Scientist: What is the starting design, and how does it sit? The target is a DUF2889 domain-containing protein from Geobacter, possibly just one domain of it: MDGFQRNITFSIGRAADHAIVMTATMVDRFHDLAVETTVEPDTLAIRAIRADFARSPTGNCRKIQARLDLLVGTPVGKGLTRKIFETLGGGEGCGNLRMLLLGSLPLAINARVSEGAENVWEMLDTIHHELHGTCVGYSAPPAAYDDRNGQTWKGATT

The minibinder starts as: NDDDFDITITINISYHKNDDDDYDEVIITIIVIITDGDGNTVITTYTYKIPVPKGAINDDDDLDDLSAVAIFKLSELFFPF

This is the structural model for those sequences.
Amino acid sequence: MDGFQRNITFSIGRAADHAIVMTATMVDRFHDLAVETTVEPDTLAIRAIRADFARSPTGNCRKIQARLDLLVGTPVGKGLTRKIFETLGGGEGCGNLRMLLLGSLPLAINARVSEGAENVWEMLDTIHHELHGTCVGYSAPPAAYDDRNGQTWKGATT
Amino acid sequence: NDDDFDITITINISYHKNDDDDYDEVIITIIVIITDGDGNTVITTYTYKIPVPKGAINDDDDLDDLSAVAIFKLSELFFPF
């Protein structure tokens, strides 16, 4: 792998008890780290977070599990970004973990609002309608969201 | 309907070299894959090319900054924060 390339992956699914399970990974020349977060399906409160630093040529985030435990009980939503910076700020090696959490945890909201969708088109339609105007990324109406990125969006709501 | 939706988002950040072996742009590729319980899959790819001034790339801090940019772009495209 080229030393000037980085891959970040977020995977979101459900556990057997319907909790939202998110895995975030970062892999580049020097790093191979992952964090798994389990979130309550109704309240979006963080149930558990566990990090794994498979490869890190510099020191790991000091007291990482103790810091992550401080996030347990925090709902994904307003104020989460501040809590993450307060909890994981100031330590060497914590920046990449902060980034993975900041990128992955909000996807619990996407999973939550799409509950009840019967197919992927209904899910995307719900996300756009429920979340339209609530963030910068949804400033355009969903019907006009026909981009050049390889997929023409068509509503599937019956 | 139940808990069988899977979402995978892959972000690749890579540097492109020109013919003189100098980096001239950063390519951020975001691939969003959503699969429902019936196996229907939607794949959406977003590509952003950012010109790089000569000598601007010099350490891991630049890659961390670009990762933050990529995550911000994802939030603009996909979810509500």

Colleague: Its first strand pairs with the target strand running from Phe4 to Ile12. Binder Phe5, Ile34 and Val42 cover a hydrophobic patch around target Val120, while the binder's helix and tail reach from target Arg6 to Leu107 and Asn110. All structures and binding effects here are computed estimates, untested by experiment.

Scientist: The first trial makes Phe5Tyr, Ile9Val and Phe78Tyr. Phe5 lies against target Val120 and Met123, and the other two touch target Leu107. What happens?

Colleague: Predicted binding is much weaker. No reliable pose emerges, so the contacts cannot say why.

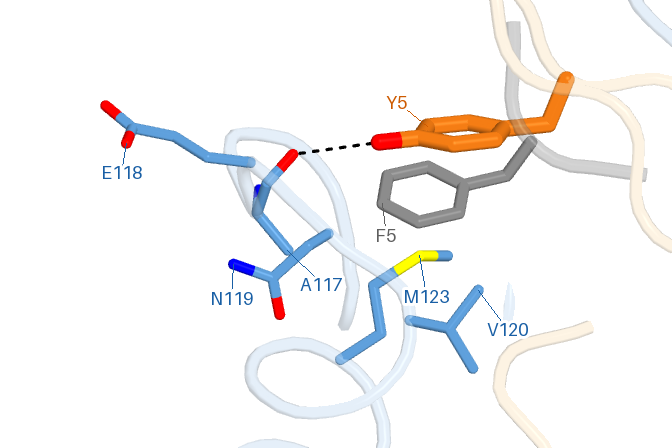
Phe5Tyr near target Val120 and Met123, with the old side chain gray, the new one orange and target residues blue. In every panel, a dashed line is a polar contact in that particular model; only those that persist from model to model count as bonds in the text.

Scientist: What about Phe5His at that patch, with Thr45His and Tyr46Leu, where the third strand makes no lasting contact?

Colleague: Predicted binding is about the same. The pose shifts and His5 settles against target Ser11 and Ile12; new contacts elsewhere may offset those lost.

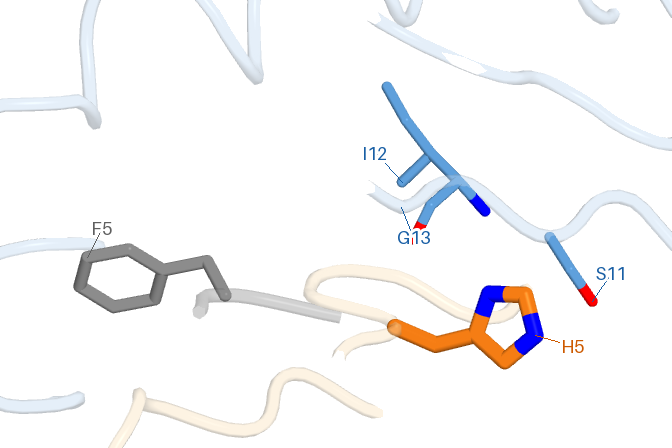
Phe5His near target Ser11 and Ile12, with the old binder overlaid on the new pose.

Scientist: Next come Asn12Asp, Ser67Ile and Phe79Leu. Asn12 and Ser67 hydrogen-bond to target Asn7 and Arg6 respectively, and Phe79 rests on target Pro106, Leu107 and Asn110.

Colleague: This variant is predicted to bind far more weakly. It has no dependable pose, though losing Ser67's hydroxyl and Phe79's ring could both contribute.

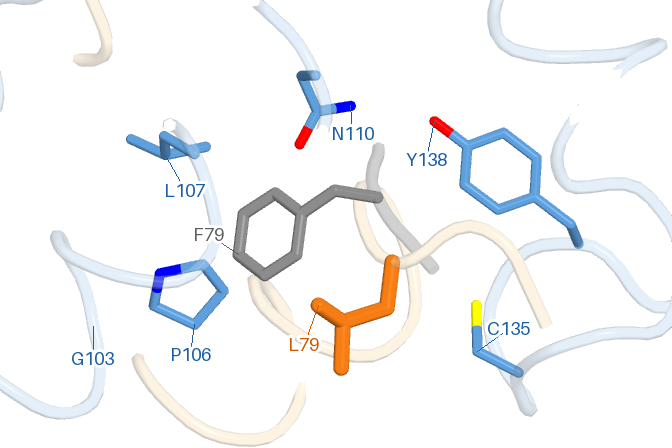
Phe79Leu near target Pro106, Leu107 and Asn110, with the variant overlaid on the earlier pose.

Scientist: And Ser14Ala, Glu76Lys and Phe79Tyr? Ser14 touches target Gln5, Glu76 bonds to the backbone of target Gly137, and Phe79 sits as before.

Colleague: Predicted binding is stronger, and all three substitutions enter the working design. Tyr79 keeps a ring against target Pro106 and Leu107 and adds a hydrogen bond to the backbone of target Gly103. Ala14 and Lys76 only graze the target, making the tyrosine a plausible but unisolated cause.

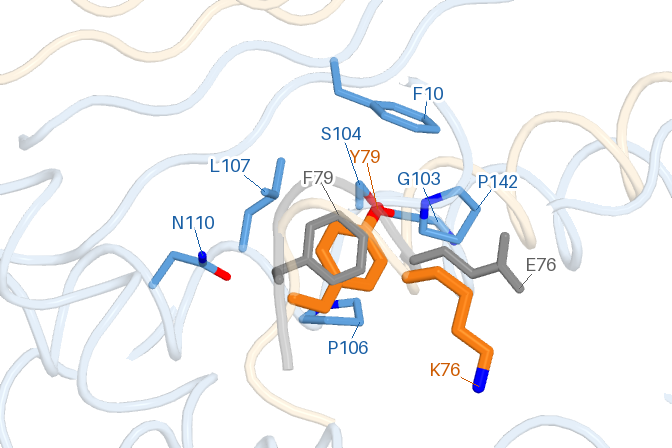
Phe79Tyr and Glu76Lys with target Gly103, Pro106, Leu107 and Pro142.

Scientist: In the helix, take Leu63Ile, Ser67Thr and Leu77Ala. Leu63 and Ser67 contact target Arg6, Ser67 also meets target Met99, and Leu77 touches target Pro141.

Colleague: Predicted binding hardly changes. Ile63 adds target Phe4 and Thr67 retains the hydrogen bond to Arg6, but the Met99 and Pro141 contacts go. Gains and losses may cancel.

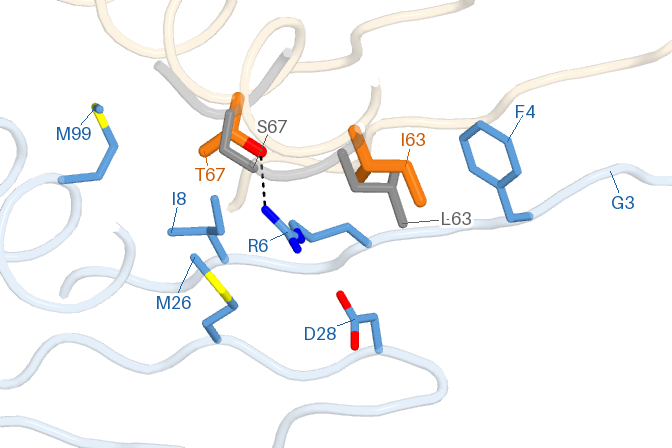
Ser67Thr and Leu63Ile around target Phe4, Arg6 and Met99.

Scientist: How about Phe5Tyr, Ile7Val and Ala14His? Phe5 and Ile7 share target Met123, while Ala14 brushes target Phe4 and Gln5.

Colleague: The design is predicted to bind more weakly. Tyr5 bonds to the backbone of target Ala117 and Asn119, but neighboring binder Asp36 loses its bond to target Val120, and the shorter Val7 misses Met123. The new bonds may come at the expense of the existing fit.

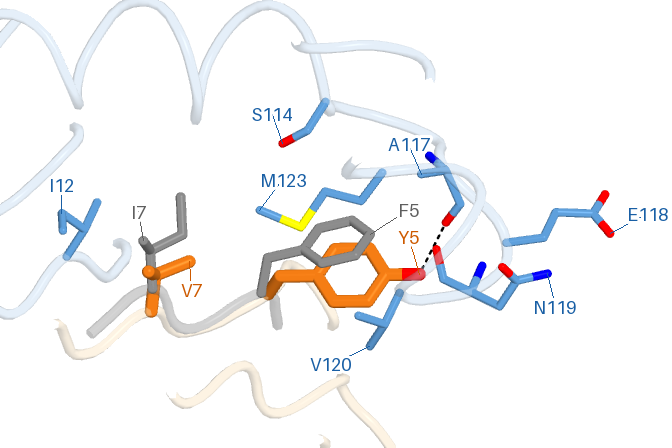
Phe5Tyr and Ile7Val beside target Ala117, Asn119 and Met123.

Scientist: Suppose Leu63Ile and Ser67Thr, at target Arg6, come with Ser75Lys. Ser75 has no regular partner.

Colleague: That is predicted to bind more tightly, and the working design takes all three. Ile63 touches target Phe4 and Arg6, while Thr67 holds both Arg6 and Met99. Lys75 makes no lasting contact, so the difference from the earlier combination could reflect keeping Leu77 or an indirect effect of the lysine.

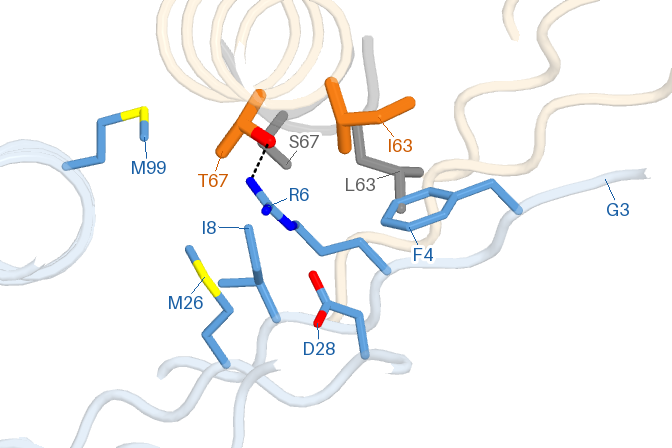
Ser67Thr and Leu63Ile with target Phe4, Arg6 and Met99.

Scientist: Now Ile11Val, Ile13Phe and Ile63Glu. The strand residues pair with the backbone of target Ile8 and Arg6, and Ile63 touches target Phe4 and Arg6.

Colleague: Predicted binding is far weaker. The pairing survives and Glu63 forms a salt bridge with Arg6, but it also approaches negatively charged target Asp28. That repulsion, or the bulk of Phe13 against target Phe4, Arg6 and Ile8, may be responsible.

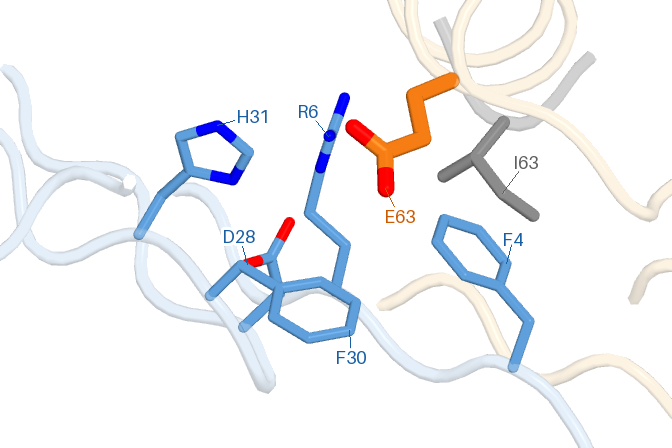
Ile63Glu near target Arg6 and Asp28.

Scientist: What of Tyr46Met, Phe72Gln and Pro80Asp? Tyr46 now touches target Ala143, Phe72 skims target Thr158, and Pro80 rests on target Asn110 and Glu130.

Colleague: The result is predicted to bind much more weakly. Met46 moves to target Leu131 and Tyr138, Gln72 finds no partner, and Asp80 sits near Glu130. Like charges and the loss of proline's rigidity could unsettle the tail.

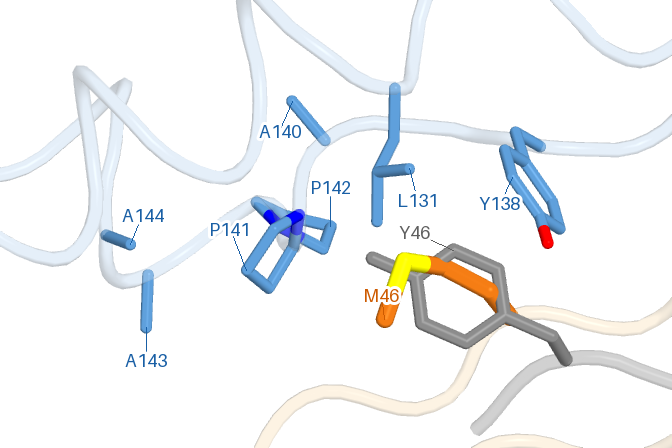
Tyr46Met near target Leu131, Tyr138 and Ala143.

Scientist: Consider Leu74Lys, Lys76Glu and Tyr79Trp. Leu74 contacts target Phe10, Lys76 grazes target Leu131, and Tyr79 bonds to target Gly103.

Colleague: Predicted binding is weaker. Lys74 leaves Phe10, Glu76 has no steady contact, and Trp79 moves to target Ile109, giving up the Gly103 bond. This largely nonpolar site probably suits leucine and tyrosine better than a charge and a larger ring.

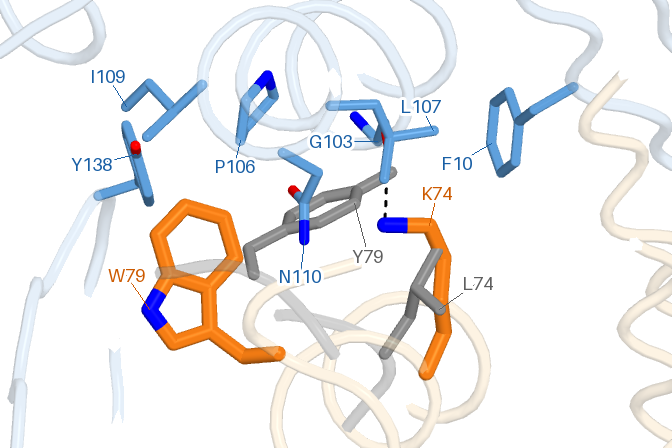
Tyr79Trp and Leu74Lys around target Phe10, Gly103 and Ile109.

Scientist: And Thr8Ile, Ile9Val and Asp64Asn? Thr8 just brushes the target strand, Ile9 touches target Phe10 and Leu107, and Asp64 forms a salt bridge with target Arg6.

Colleague: There is little change in predicted binding. Ile8 stays peripheral, Val9 keeps Phe10 but loses Leu107, and Asn64 hydrogen-bonds to Arg6. A neutral partner for that arginine seems adequate in this combination.

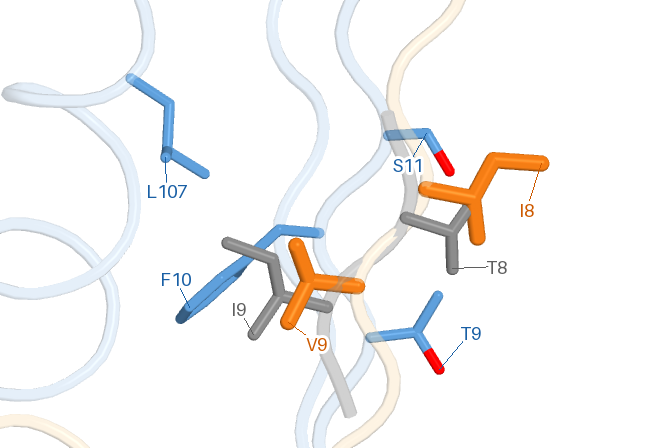
Ile9Val and Thr8Ile beside target Thr9, Phe10, Ser11 and Leu107.

Scientist: Then Lys73Arg, Lys75Asn and Leu77Gln? Lys73 grazes target Trp153, Lys75 has no partner, and Leu77 lies on target Pro141.

Colleague: Binding is predicted to be weaker. Arg73 and Gln77 hold no contact, and Asn75 only skims target Tyr138. Losing the nonpolar contact with Pro141 may matter, although the earlier variant with Ala77 lacks it too and holds level.

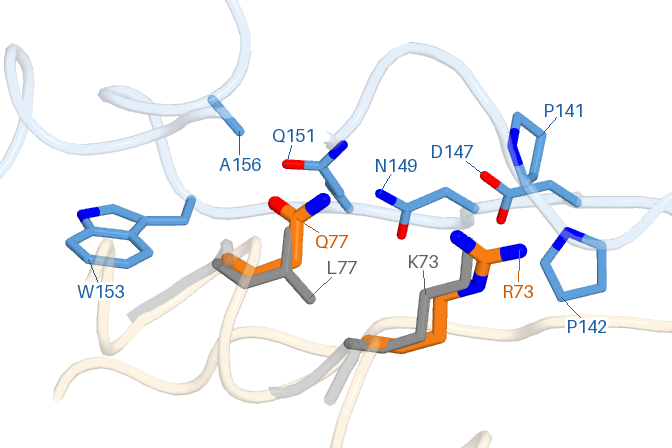
Leu77Gln and Lys73Arg near target Pro141 and Trp153.

Scientist: Take Ile11Val, Asn40Gly and Tyr79Arg. Ile11 pairs with target Ile8, Asn40 touches target Trp121, and Tyr79 sits at target Gly103.

Colleague: Here predicted binding is much weaker. Val11 still pairs, but Gly40 loses Trp121 and Arg79 relocates to target Thr126, Ile127 and His129. A flexible, charged side chain seems a poor replacement for the ring against target Pro106 and Leu107.

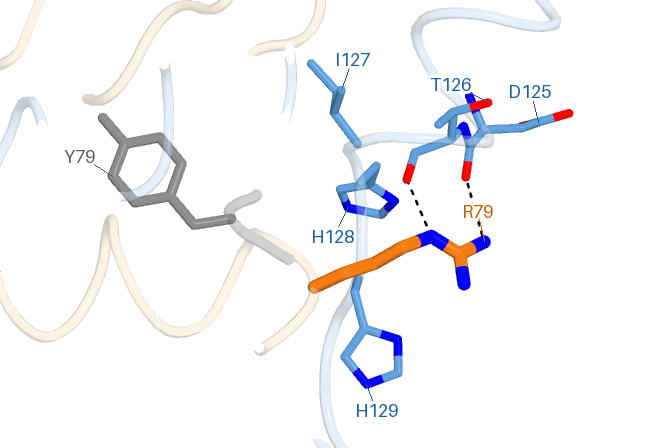
Tyr79Arg near target Thr126, Ile127 and His129, with the old binder overlaid on the new pose.

Scientist: What follows from Ile34Leu, Asp64Gln and Leu74Asp? Ile34 covers target Val120, Met123 and Leu124, Asp64 pairs with target Arg6, and Leu74 touches target Phe10.

Colleague: The variant is predicted to bind far more weakly. Leu34 keeps the same partners, Gln64 trades the salt bridge for a backbone hydrogen bond, and Asp74 loses Phe10. As with lysine, a charge at 74 may be ill suited to that aromatic neighbor.

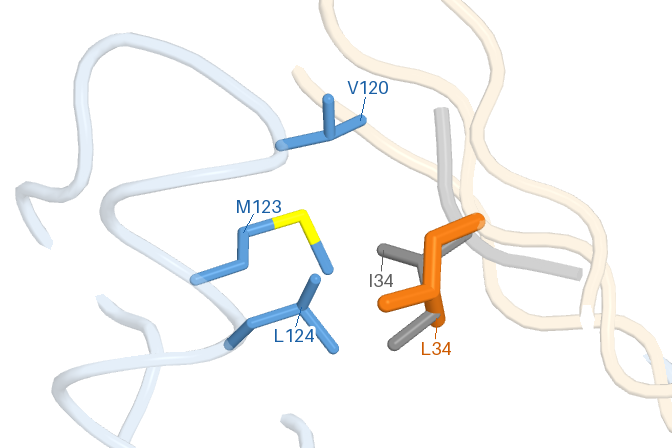
Ile34Leu against target Val120, Met123 and Leu124.

Scientist: How do Tyr46Leu, Ile50Phe and Ile63Leu fare? Tyr46 touches target Ala143, Ile50 has no partner, and Ile63 meets target Phe4 and Arg6.

Colleague: Predicted binding stays about level. Leu46 switches to target Gln151, Phe50 stays clear of the target, and Leu63 keeps both contacts. Either branched hydrophobic residue appears to fit at 63.

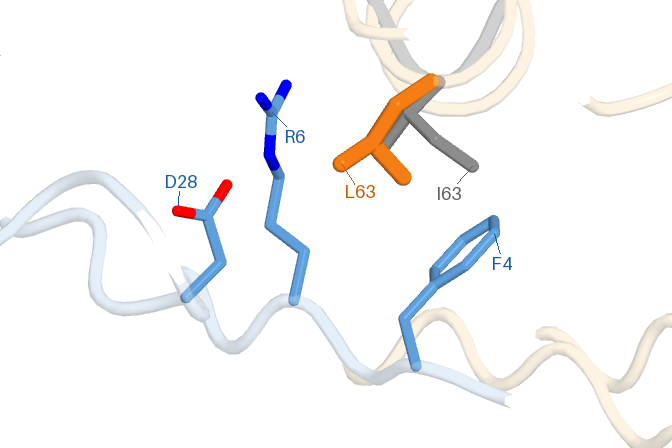
Ile63Leu beside target Phe4, Arg6 and Asp28.

Scientist: Next are Thr44Ile, Asp60Leu and Lys73Leu. Thr44 has no steady contact, while Asp60 and Lys73 skim target Phe30 and Trp153 respectively.

Colleague: Predicted binding is stronger, and all three join the working design. Ile44 reaches target Leu124, and Leu60 nestles against target Phe4, Phe30 and His31; Leu73 has no partner. Covering two hydrophobic spots with nonpolar side chains is the likely benefit.

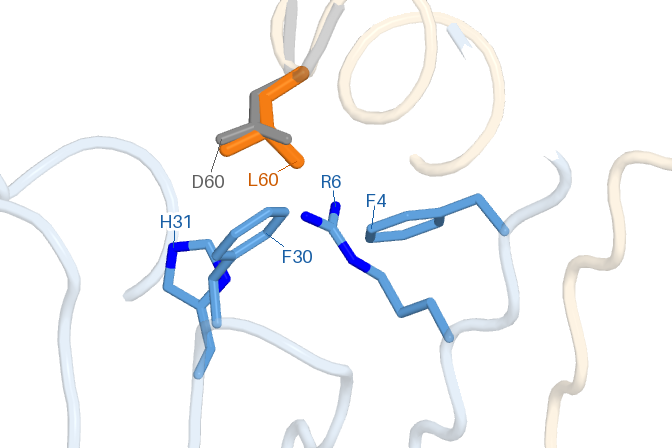
Asp60Leu among target Phe4, Phe30 and His31.

Scientist: What about Asn12Gln, Asn40Phe and Leu60Asp? Asn12 bonds to target Asn7, Asn40 touches target Trp121, and Leu60 occupies that aromatic cluster.

Colleague: This is predicted to bind more weakly. Gln12 loses the hydrogen bond, Asp60 leaves the cluster, and Phe40 turns to target Val120, whose bond to binder Asp36 disappears. Any of these could contribute.

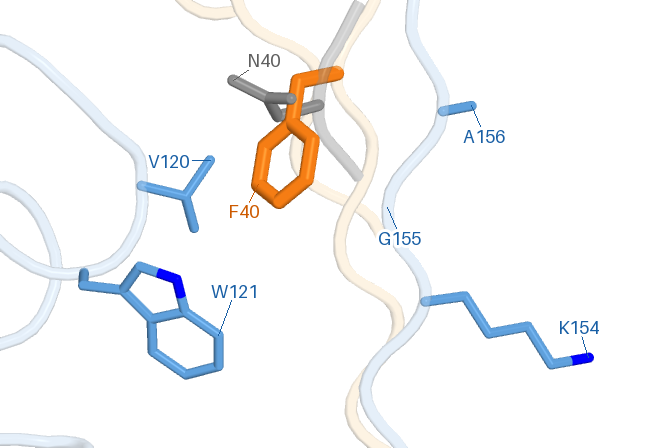
Asn40Phe near target Val120 and Trp121.

Scientist: And Phe5Tyr, Ile44Val and Ile71Leu? They replace residues touching target Met123, Leu124 and Met99 respectively.

Colleague: Weaker binding is predicted. Leu71 adds target Phe10, but Val44 falls short of Leu124. Tyr5 again bonds to the backbone of target Ala117 and Asn119 while binder Asp36 loses its bond, suggesting that the two compete.

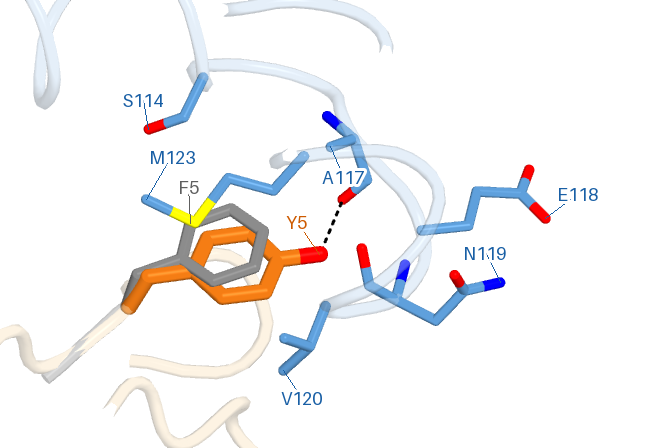
Phe5Tyr beside target Ala117, Asn119 and Val120.

Scientist: Consider Ile7Val, Ile11Val and Leu60Asp. Ile7 touches target Ile12, Leu107 and Met123, Ile11 pairs with target Ile8, and Leu60 meets the aromatic cluster.

Colleague: Predicted binding is weaker. Both valines keep their backbone pairing, but Val7 loses Leu107 and Met123, and Asp60 merely grazes target Phe30. Reduced hydrophobic coverage is the probable cause.

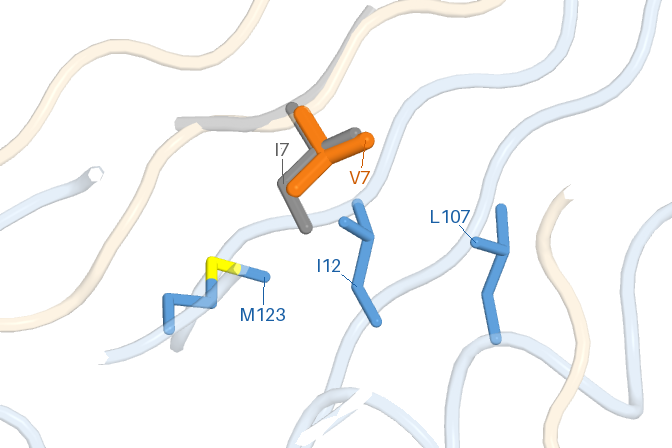
Ile7Val with target Ile12, Leu107 and Met123.

Scientist: Which design is best overall?

Colleague: The one carrying Ser14Ala, Thr44Ile, Asp60Leu, Leu63Ile, Ser67Thr, Lys73Leu, Ser75Lys, Glu76Lys and Phe79Tyr. It is predicted to bind much more tightly than the start, with a confidently modeled interface: NDDDFDITITINIAYHKNDDDDYDEVIITIIVIITDGDGNTVIITYTYKIPVPKGAINDLDDIDDLTAVAIFLLKKLFYPF

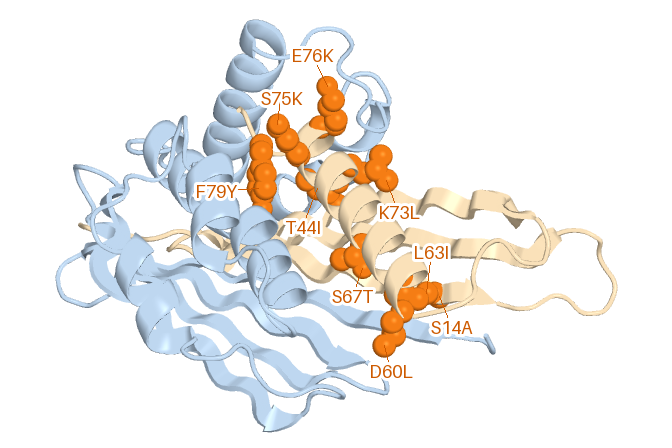
The final complex, with the target pale blue, the binder pale orange and the changed side chains as orange spheres.

Scientist: So what does this target want from a binder?

Colleague: The predictions favor a strand paired through binder positions 7, 9, 11, 13 and 15, with hydrophobic side chains around it. Binder Phe5, Ile7, Ile34, Val42 and Ile44 cover the patch formed by target Val120, Met123 and Leu124, with binder Asp36 bonding at its edge. In the helix, they favor leucine at 60 for the target's aromatic cluster, isoleucine or leucine at 63, hydrogen-bonding partners for target Arg6 at 64 and 67, and leucine at 74 for target Phe10. Tyrosine at 79 supplies both a ring and a bond to target Gly103.

They disfavor acids at binder positions 60, 63 and 80, either charge at 74, tyrosine at 5, valine at 7, and leucine, tryptophan or arginine at 79. Because the substitutions come in groups, each single-position preference remains an inference.